# Shaping a minibinder against a GntR-like protein

The target is a GntR-like protein from Burkholderiaceae: MKNVPHTVTDAAIATIQNRIETGAYPVGSLLPAQRQLSEELEISRASLREALSTLEALGMLTIRPGKGVYVERAQAGTDHPWRFAGRSSPPDTYQMRYALEGFTARMAALAVSDADLAWFEENLAALHVALVDNALDDASQLDFEFHMRIVGLAGNAAIESILRDSADIMKESQRMPFYRRELMLSTFHEHRVILDALIARDSAAAGRAIETHIEGAAQRAGVFFPTPRG

The starting design is an 84-residue helical minibinder: MRKSALEQLQAVRRLLAANREQVERARNARSEEEVIDAALEISNRANAYEMLLFNRMFDAMMRRARESGEFDLERFRRELEALL

The predicted pose of the binder on its target:
Amino acid sequence: MKNVPHTVTDAAIATIQNRIETGAYPVGSLLPAQRQLSEELEISRASLREALSTLEALGMLTIRPGKGVYVERAQAGTDHPWRFAGRSSPPDTYQMRYALEGFTARMAALAVSDADLAWFEENLAALHVALVDNALDDASQLDFEFHMRIVGLAGNAAIESILRDSADIMKESQRMPFYRRELMLSTFHEHRVILDALIARDSAAAGRAIETHIEGAAQRAGVFFPTPRG
Amino acid sequence: MRKSALEQLQAVRRLLAANREQVERARNARSEEEVIDAALEISNRANAYEMLLFNRMFDAMMRRARESGEFDLERFRRELEALL
Repeated sequence: MKNVPHTVTDAAIATIQNRIETGAYPVGSLLPAQRQLSEELEISRASLREALSTLEALGMLTIRPGKGVYVERAQAGTDHPWRFAGRSSPPDTYQMRYALEGFTARMAALAVSDADLAWFEENLAALHVALVDNALDDASQLDFEFHMRIVGLAGNAAIESILRDSADIMKESQRMPFYRRELMLSTFHEHRVILDALIARDSAAAGRAIETHIEGAAQRAGVFFPTPRG
Repeated sequence: MRKSALEQLQAVRRLLAANREQVERARNARSEEEVIDAALEISNRANAYEMLLFNRMFDAMMRRARESGEFDLERFRRELEALL
């Protein structure tokens, strides 16, 4: 198998990141055209595209087809503020969600307003459309917003802050399962069960619905985590 | 402590190097479903930080492989090779 050294592409990544960090490429600005930039950096266009793709995946750049490459952030956007990310496994993260979201859903059922319920109906309808259309960024964001609205209704700022610190992990853990068409509507149906429990203002049902959903979400991602019930 | 883009890329490379069997399964995949299965195995063997980085890079590769409407398996393989 081809084992090409990465030094050229890696050097380009480092150089472009440094130019962004020092302000030579200001946030929001358009990078030079790729032909010009590859000439400036003395690398092939292929190596430059690999470097740009990496920086885009890490959140520093946005590649807009037909319009060019824009600076999104001055720093690599994948450094995670949650200090336990390097020491937590996927099962640990689902177990945390199970425990905390189960509690907050039970509290949310007691606090939910008619305006909240209307918002949840709109979110659920939009999620269905996004899943059918394979708009996976929209689906991931709508899924996250659904959960965080419930968390917020519980009124515990500490729990909300903890879960927001892990937000990127929550979103990204669900992205690959959403590529599976045969399973992708499971989240929609599970969110419907949760919302029905909120409409009924049934704390026990809401907590159970969230817990069941998080177990289902983990299973779809191939993750098993223990709970007190087995 | 913020890590550079290169440090983050190297974390993904170490994860892939540690999971060669699963990487080979992805390289030899004959369908989008087989690619997703292999990627999930890699992701599940990572810690949460490695999972975040890997899933973002994998998603970018999947999006590019789908640009023409149908999943372009050969394009995915080329991008995986470049990452390795």

The site on the target includes a helical patch around His6, Asp10 and Thr54, the stretch from Ala85 to Pro90, and a surface running from Asp168 to Arg180, with Ala221 nearby. All structures and outcomes here are computed, with binding judged from predicted complexes and never measured. Every replacement is in the binder.

## Trial 1: positions 6, 13 and 47

With histidine in place of Leu6, glutamine in place of Arg13 and tyrosine in place of Asn47, affinity declines in silico relative to the starting design. Arg13, in the first helix, forms a salt bridge with target Asp10 and a hydrogen bond to target His6, and glutamine keeps neither. Tyr47 lies along the target's Gly86 to Ser88 but loses asparagine's hydrogen bond to the Gly86 backbone. The binder's new histidine does bond to Asp10. The lost polar contacts may outweigh that, though the replacements cannot be judged separately.

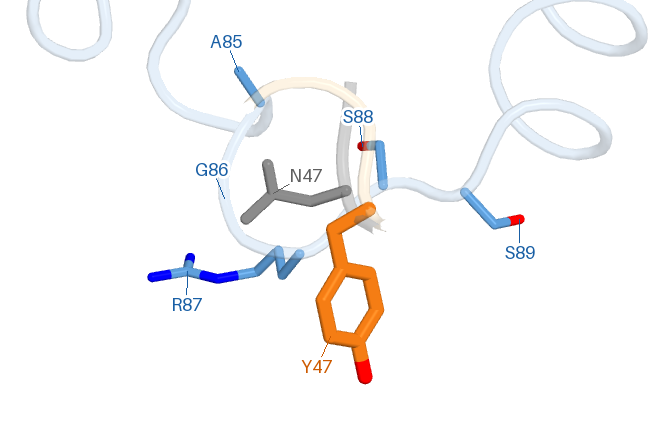
Tyrosine in place of Asn47 near target Gly86, Arg87 and Ser88, with the old side chain gray, the new one orange and target residues blue. Dashes in these pictures mark polar contacts in a single prediction; the text goes by what most predictions agree on, which may be fewer bonds.

## Trial 2: positions 43, 48 and 59

When leucine in place of Ser43, tryptophan in place of Ala48 and alanine in place of Asp59 are introduced, predicted binding is greatly weakened. No reliable complex emerges, so only the old contacts offer clues. Ser43 grazes target Pro90, and Asp59 pairs with target Arg175. Ala48 nestles against the target's Ala85, Ser88 and Ile169, where tryptophan may be too large.

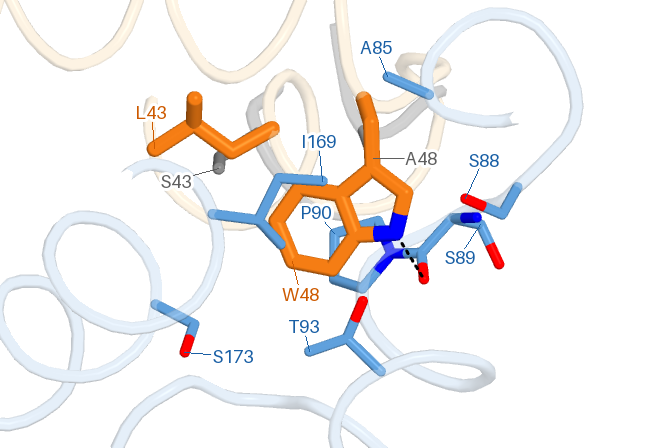
Tryptophan in place of Ala48 and leucine in place of Ser43, near target Ala85, Ser88, Pro90 and Ile169.

## Trial 3: position 57

The predicted outcome of alanine in place of Met57 is no real change in binding. This methionine in the fourth helix only brushes the target's Thr54 and Ala57, and alanine still brushes the latter. There seems to be little contact to lose, and the starting design remains the best design so far.

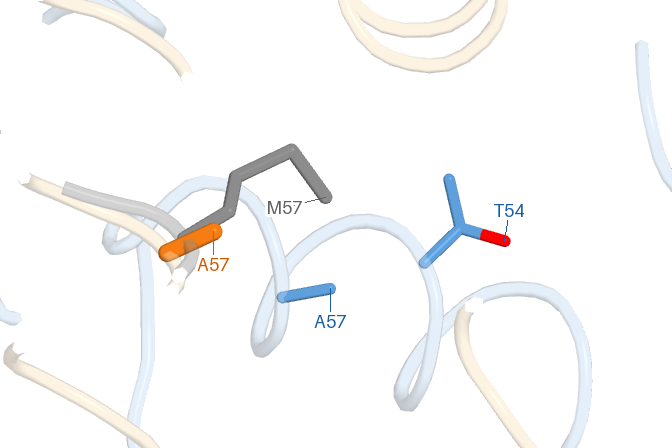
Alanine in place of Met57, beside target Thr54 and Ala57.

## Trial 4: positions 2, 39 and 83

With lysine in place of Arg2, glutamate in place of Ala39 and methionine in place of Leu83, affinity falls sharply in silico. The variant has no dependable docked position. Originally, Arg2 rests on target Gln75 and Asp79, Leu83 grazes target His6, and Ala39 sits against target Met176. Pushing a charge against that hydrophobic methionine is a plausible cause, but it is not tested alone.

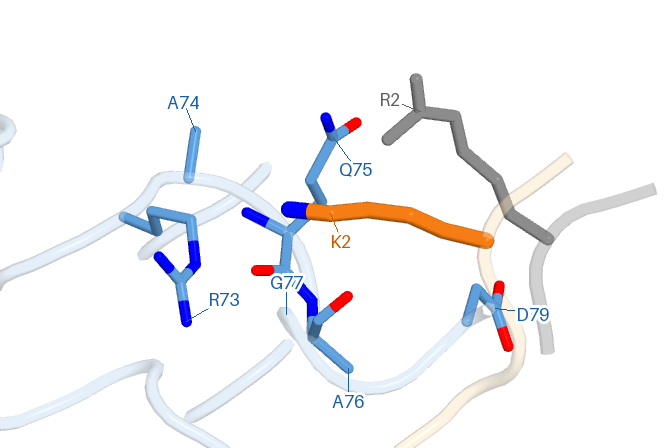
Lysine in place of Arg2 near target Gln75 and Asp79, with the variant laid onto the earlier design's pose.

## Trial 5: position 48

When phenylalanine in place of Ala48 is introduced alone, predicted binding is weakened. Again the complex cannot be modelled with confidence. Ala48, at the start of the fourth helix, comes close enough for its backbone to hydrogen bond with those of target Ala85 and Ser88. A large ring probably prevents that approach, which would also fit the tryptophan variant in trial 2.

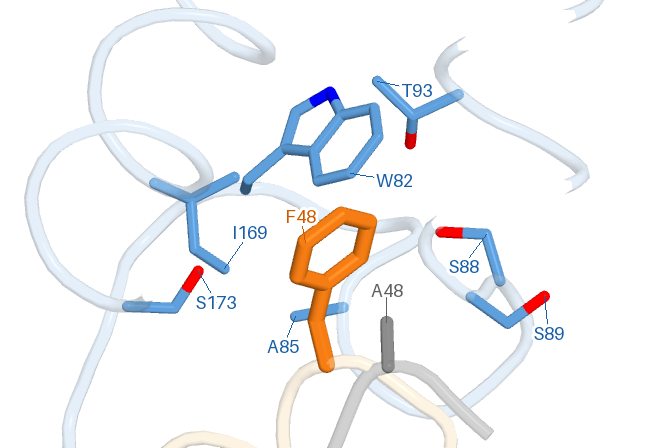
Phenylalanine in place of Ala48, among target Ala85, Ser88, Ile169 and Ser173.

## Trial 6: position 6

The predicted outcome of arginine in place of Leu6 is essentially unchanged binding. Leucine merely leans on target Asp10, whereas arginine forms a salt bridge with it and a hydrogen bond to target His6. The chemistry suits an acidic neighbor, but the binder's Arg2, Ala5 and Gln8 lose contacts, perhaps cancelling the benefit. The replacement is not kept here.

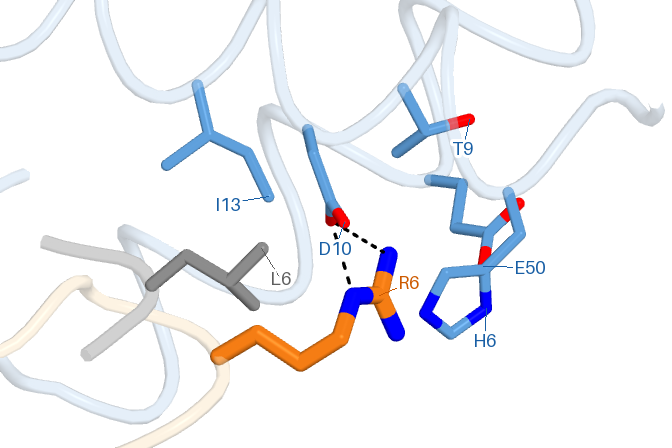
Arginine in place of Leu6, facing target His6 and Asp10.

## Trial 7: position 40

With arginine in place of Leu40, the variant's affinity declines in silico. Leu40, in the third helix, lies against the target's Met176 and Ala221. Arginine keeps the Ala221 contact, gives up Met176 and brings its positive charge near target Arg180. Lost hydrophobic packing and charge repulsion are both likely contributors.

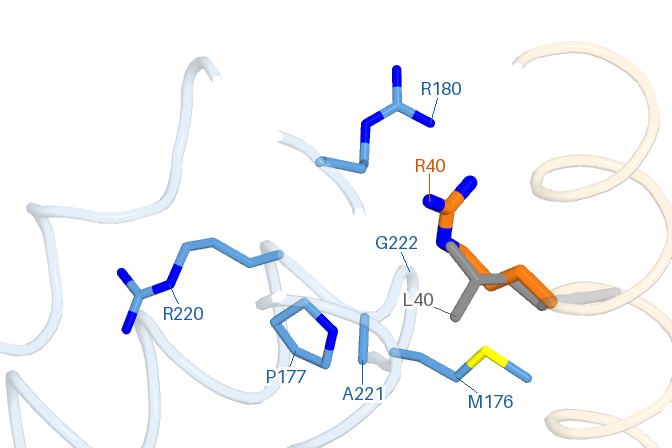
Arginine in place of Leu40, near target Met176, Arg180 and Ala221.

## Trial 8: position 40

When methionine in place of Leu40 is introduced, predicted binding is improved. Methionine retains the contacts with target Met176 and Ala221 and adds no charge. Elsewhere, the binder's Tyr49 now reaches target Pro81, and its Leu52 reaches target Thr78. A flexible, unbranched hydrophobic side chain may let the surfaces settle together more comfortably. This variant becomes the best design so far.

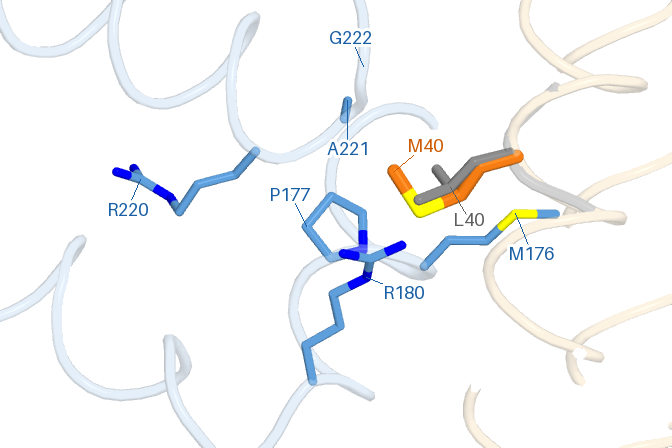
Methionine in place of Leu40, near target Met176 and Ala221.

## Trial 9: position 82

The predicted outcome of arginine in place of Ala82 is no real change from the best design so far. Both side chains touch target Glu50 from the binder's last helix. Although the charges are complementary, no salt bridge appears, which may be why the longer residue adds nothing. Alanine stays.

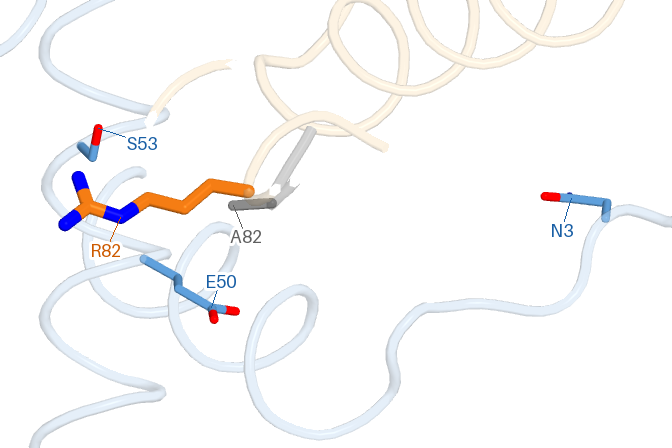
Arginine in place of Ala82, beside target Glu50.

## Trial 10: position 59

With phenylalanine in place of Asp59, affinity in silico is on par with the best design so far. Aspartate forms a salt bridge with target Arg175 and a hydrogen bond to target Tyr179, but sits near the like-charged target Asp137. Phenylalanine instead lies against Arg175, Met176 and Tyr179. This looks like an even trade of polar bonds for packing, and Asp59 is retained.

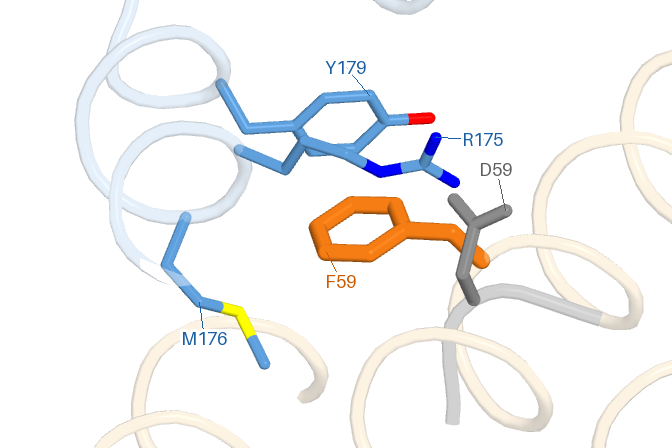
Phenylalanine in place of Asp59, against target Arg175, Met176 and Tyr179.

## Trial 11: position 5

When tyrosine in place of Ala5 is introduced, predicted binding is weakened. Tyrosine preserves the backbone hydrogen bond to target Gln17, bonds to the backbone of target Ala76 and touches the target's Leu55, Leu58 and Met60. These contacts look favorable and do not explain the decline, so a richer set of contacts is no guarantee of a better design.

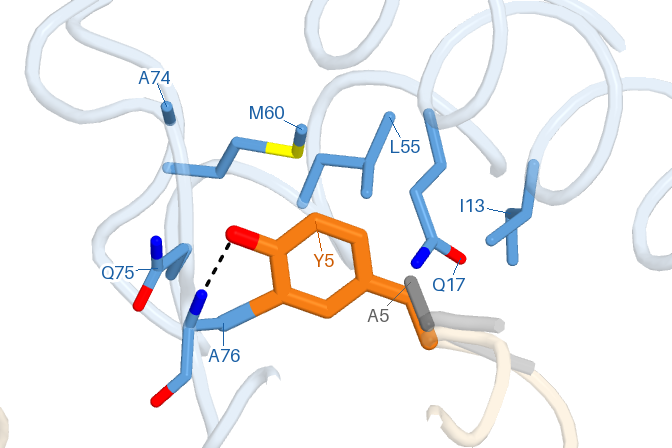
Tyrosine in place of Ala5, among target Gln17, Leu55, Met60 and Ala76.

## Trial 12: position 9

The predicted outcome of serine in place of Leu9 is binding much like that of the best design so far. Leucine rests on target Thr54, while the smaller serine only skims the target's Ile13, Thr54 and Leu58. The binder's Arg13 gains a hydrogen bond to Thr54, which may compensate. Leu9 stays.

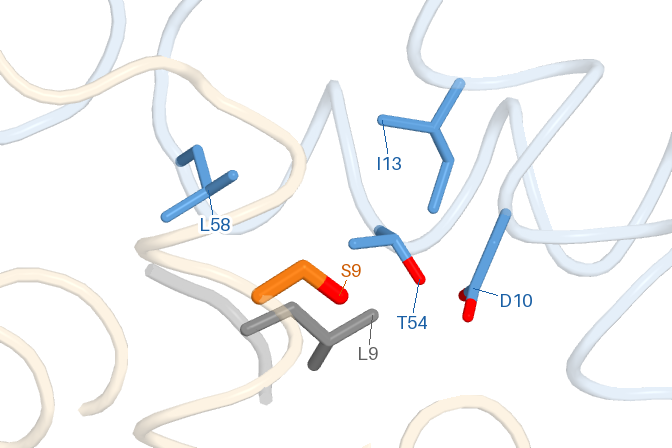
Serine in place of Leu9, near target Ile13, Thr54 and Leu58.

## Trial 13: positions 44, 47 and 63

With tryptophan in place of Asn44, leucine in place of Asn47 and leucine in place of Arg63, affinity drops steeply in silico. No trustworthy arrangement of the complex is found. Asn44 normally hydrogen bonds to the target backbone at Ala221 and Gly222, and Asn47 does so at Gly86. Leucine cannot make such a bond, and tryptophan has a very different shape. Losing these anchors could explain the result, though removing Arg63, near target Arg175, may also contribute.

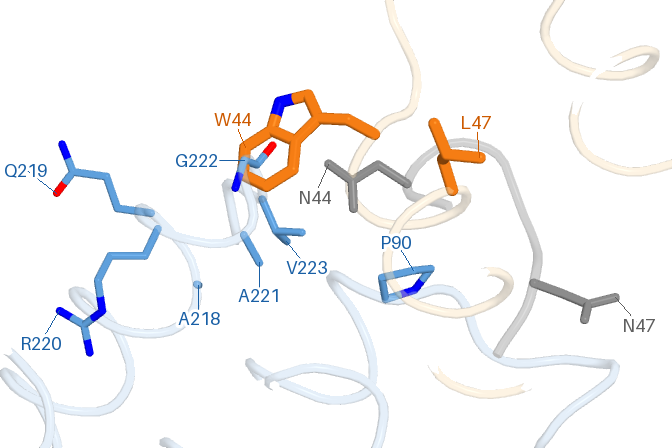
Tryptophan in place of Asn44 and leucine in place of Asn47 near target Pro90, Ala221 and Gly222, with the variant laid onto the earlier design's pose.

## Trial 14: positions 6, 32 and 46

When arginine in place of Leu6, tryptophan in place of Glu32 and glycine in place of Ala46 are introduced, predicted binding is improved. Arg6 again pairs with target Asp10. Glu32 has no consistent partner, whereas tryptophan rests on target Tyr179, a good match for an aromatic ring. Loop position 46 only grazes target Pro90 with either residue.

Arg6 alone made little difference in trial 6, so the new aromatic contact is an attractive explanation, but nothing isolates it. All three replacements join Met40 in the best design so far.

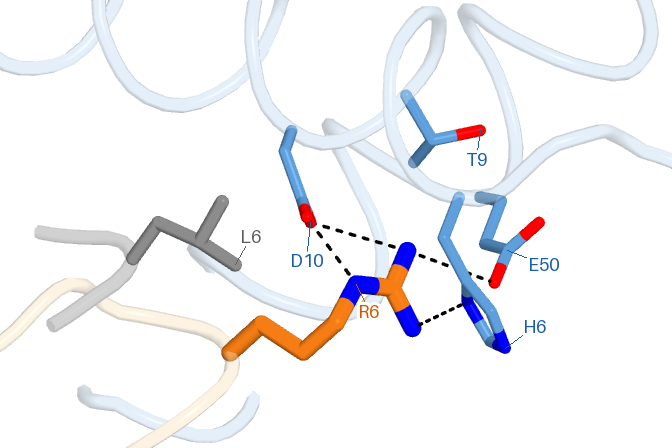
Arginine in place of Leu6, beside target His6 and Asp10.

## Trial 15: position 63

The predicted outcome of asparagine in place of Arg63 is no appreciable change in binding. Arginine forms a salt bridge with target Asp137 but also lies near the positive target Arg175. Asparagine gives up both the attraction and the repulsion, and hydrogen bonds to target Glu72. The effects seem to balance, and Arg63 is kept.

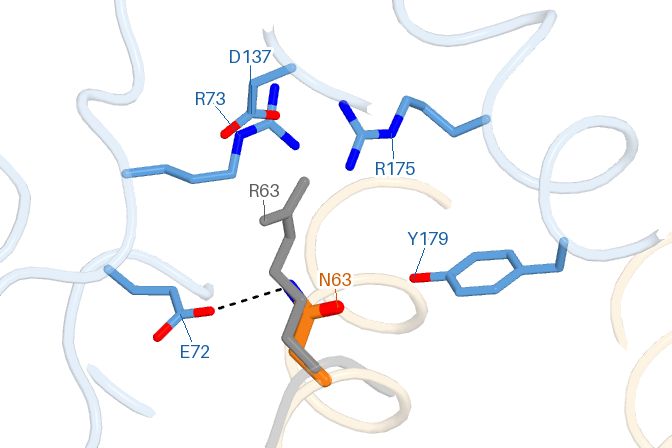
Asparagine in place of Arg63, near target Glu72, Asp137 and Arg175.

## Trial 16: position 52

With lysine in place of Leu52, affinity declines in silico relative to the best design so far. Both residues touch the target's Asp168, Ile169 and Glu172, but lysine forms no salt bridge with either acid. The binder's Tyr49 also loses its contact with target Pro81. Lysine may be paying to bury a charge where leucine suits the hydrophobic Ile169.

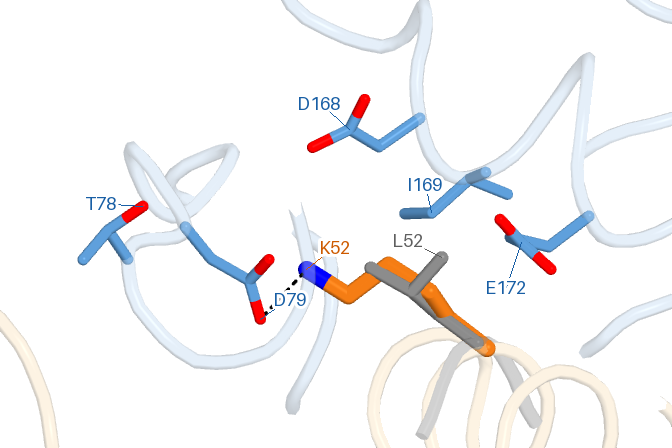
Lysine in place of Leu52, against target Asp168, Ile169 and Glu172.

## The resulting design

The overall best design comes from trial 14 and carries Arg6, Trp32, Met40 and Gly46. Its predicted binding is far better than that of the starting design, and its interface is modelled with confidence.

Its sequence is: MRKSAREQLQAVRRLLAANREQVERARNARSWEEVIDAAMEISNRGNAYEMLLFNRMFDAMMRRARESGEFDLERFRRELEALL

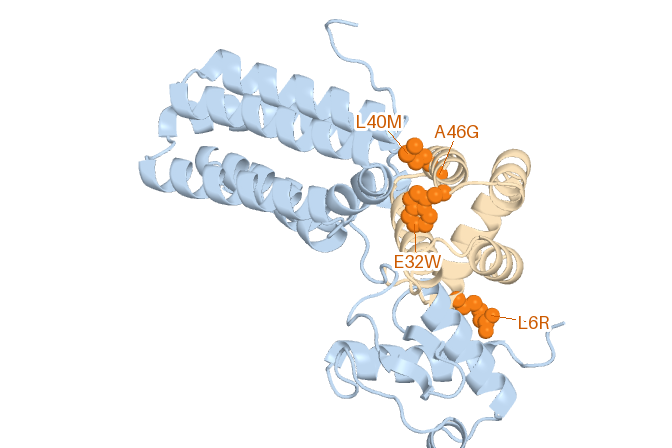
The whole final complex, with the target pale blue, the binder pale orange and side chains that differ from the start as orange spheres.

## What this target wants from a binder

The predictions favor a hydrophobic cover over target Met176 and Tyr179, supplied by the binder's third and fourth helices through Trp32, Ile36, Ala39, Met40, Phe54, Phe58 and Met62. At position 40, methionine is preferred to leucine, and arginine is worse than either. Near target Ile169, the models favor a small residue at binder position 48 and leucine over lysine at 52.

Polar contacts surround this packing. The binder's Asn44 and Asn47 bond to the target backbone and its Arg13 pairs with target Asp10 in the starting design; they look worth preserving, although each was changed only in combination. In the final model, binder Arg6 meets target Asp10, Asp37 meets target Arg180, and Arg56 meets target Asp168 and Glu172. Binder positions 9, 57, 59, 63 and 82 tolerate the single replacements tried, without predicted gain.

The predictions argue against large rings at binder position 48, tyrosine at 5, and positive charge in the hydrophobic contacts at 40 and 52. They also suggest caution with an acid at position 39, against target Met176.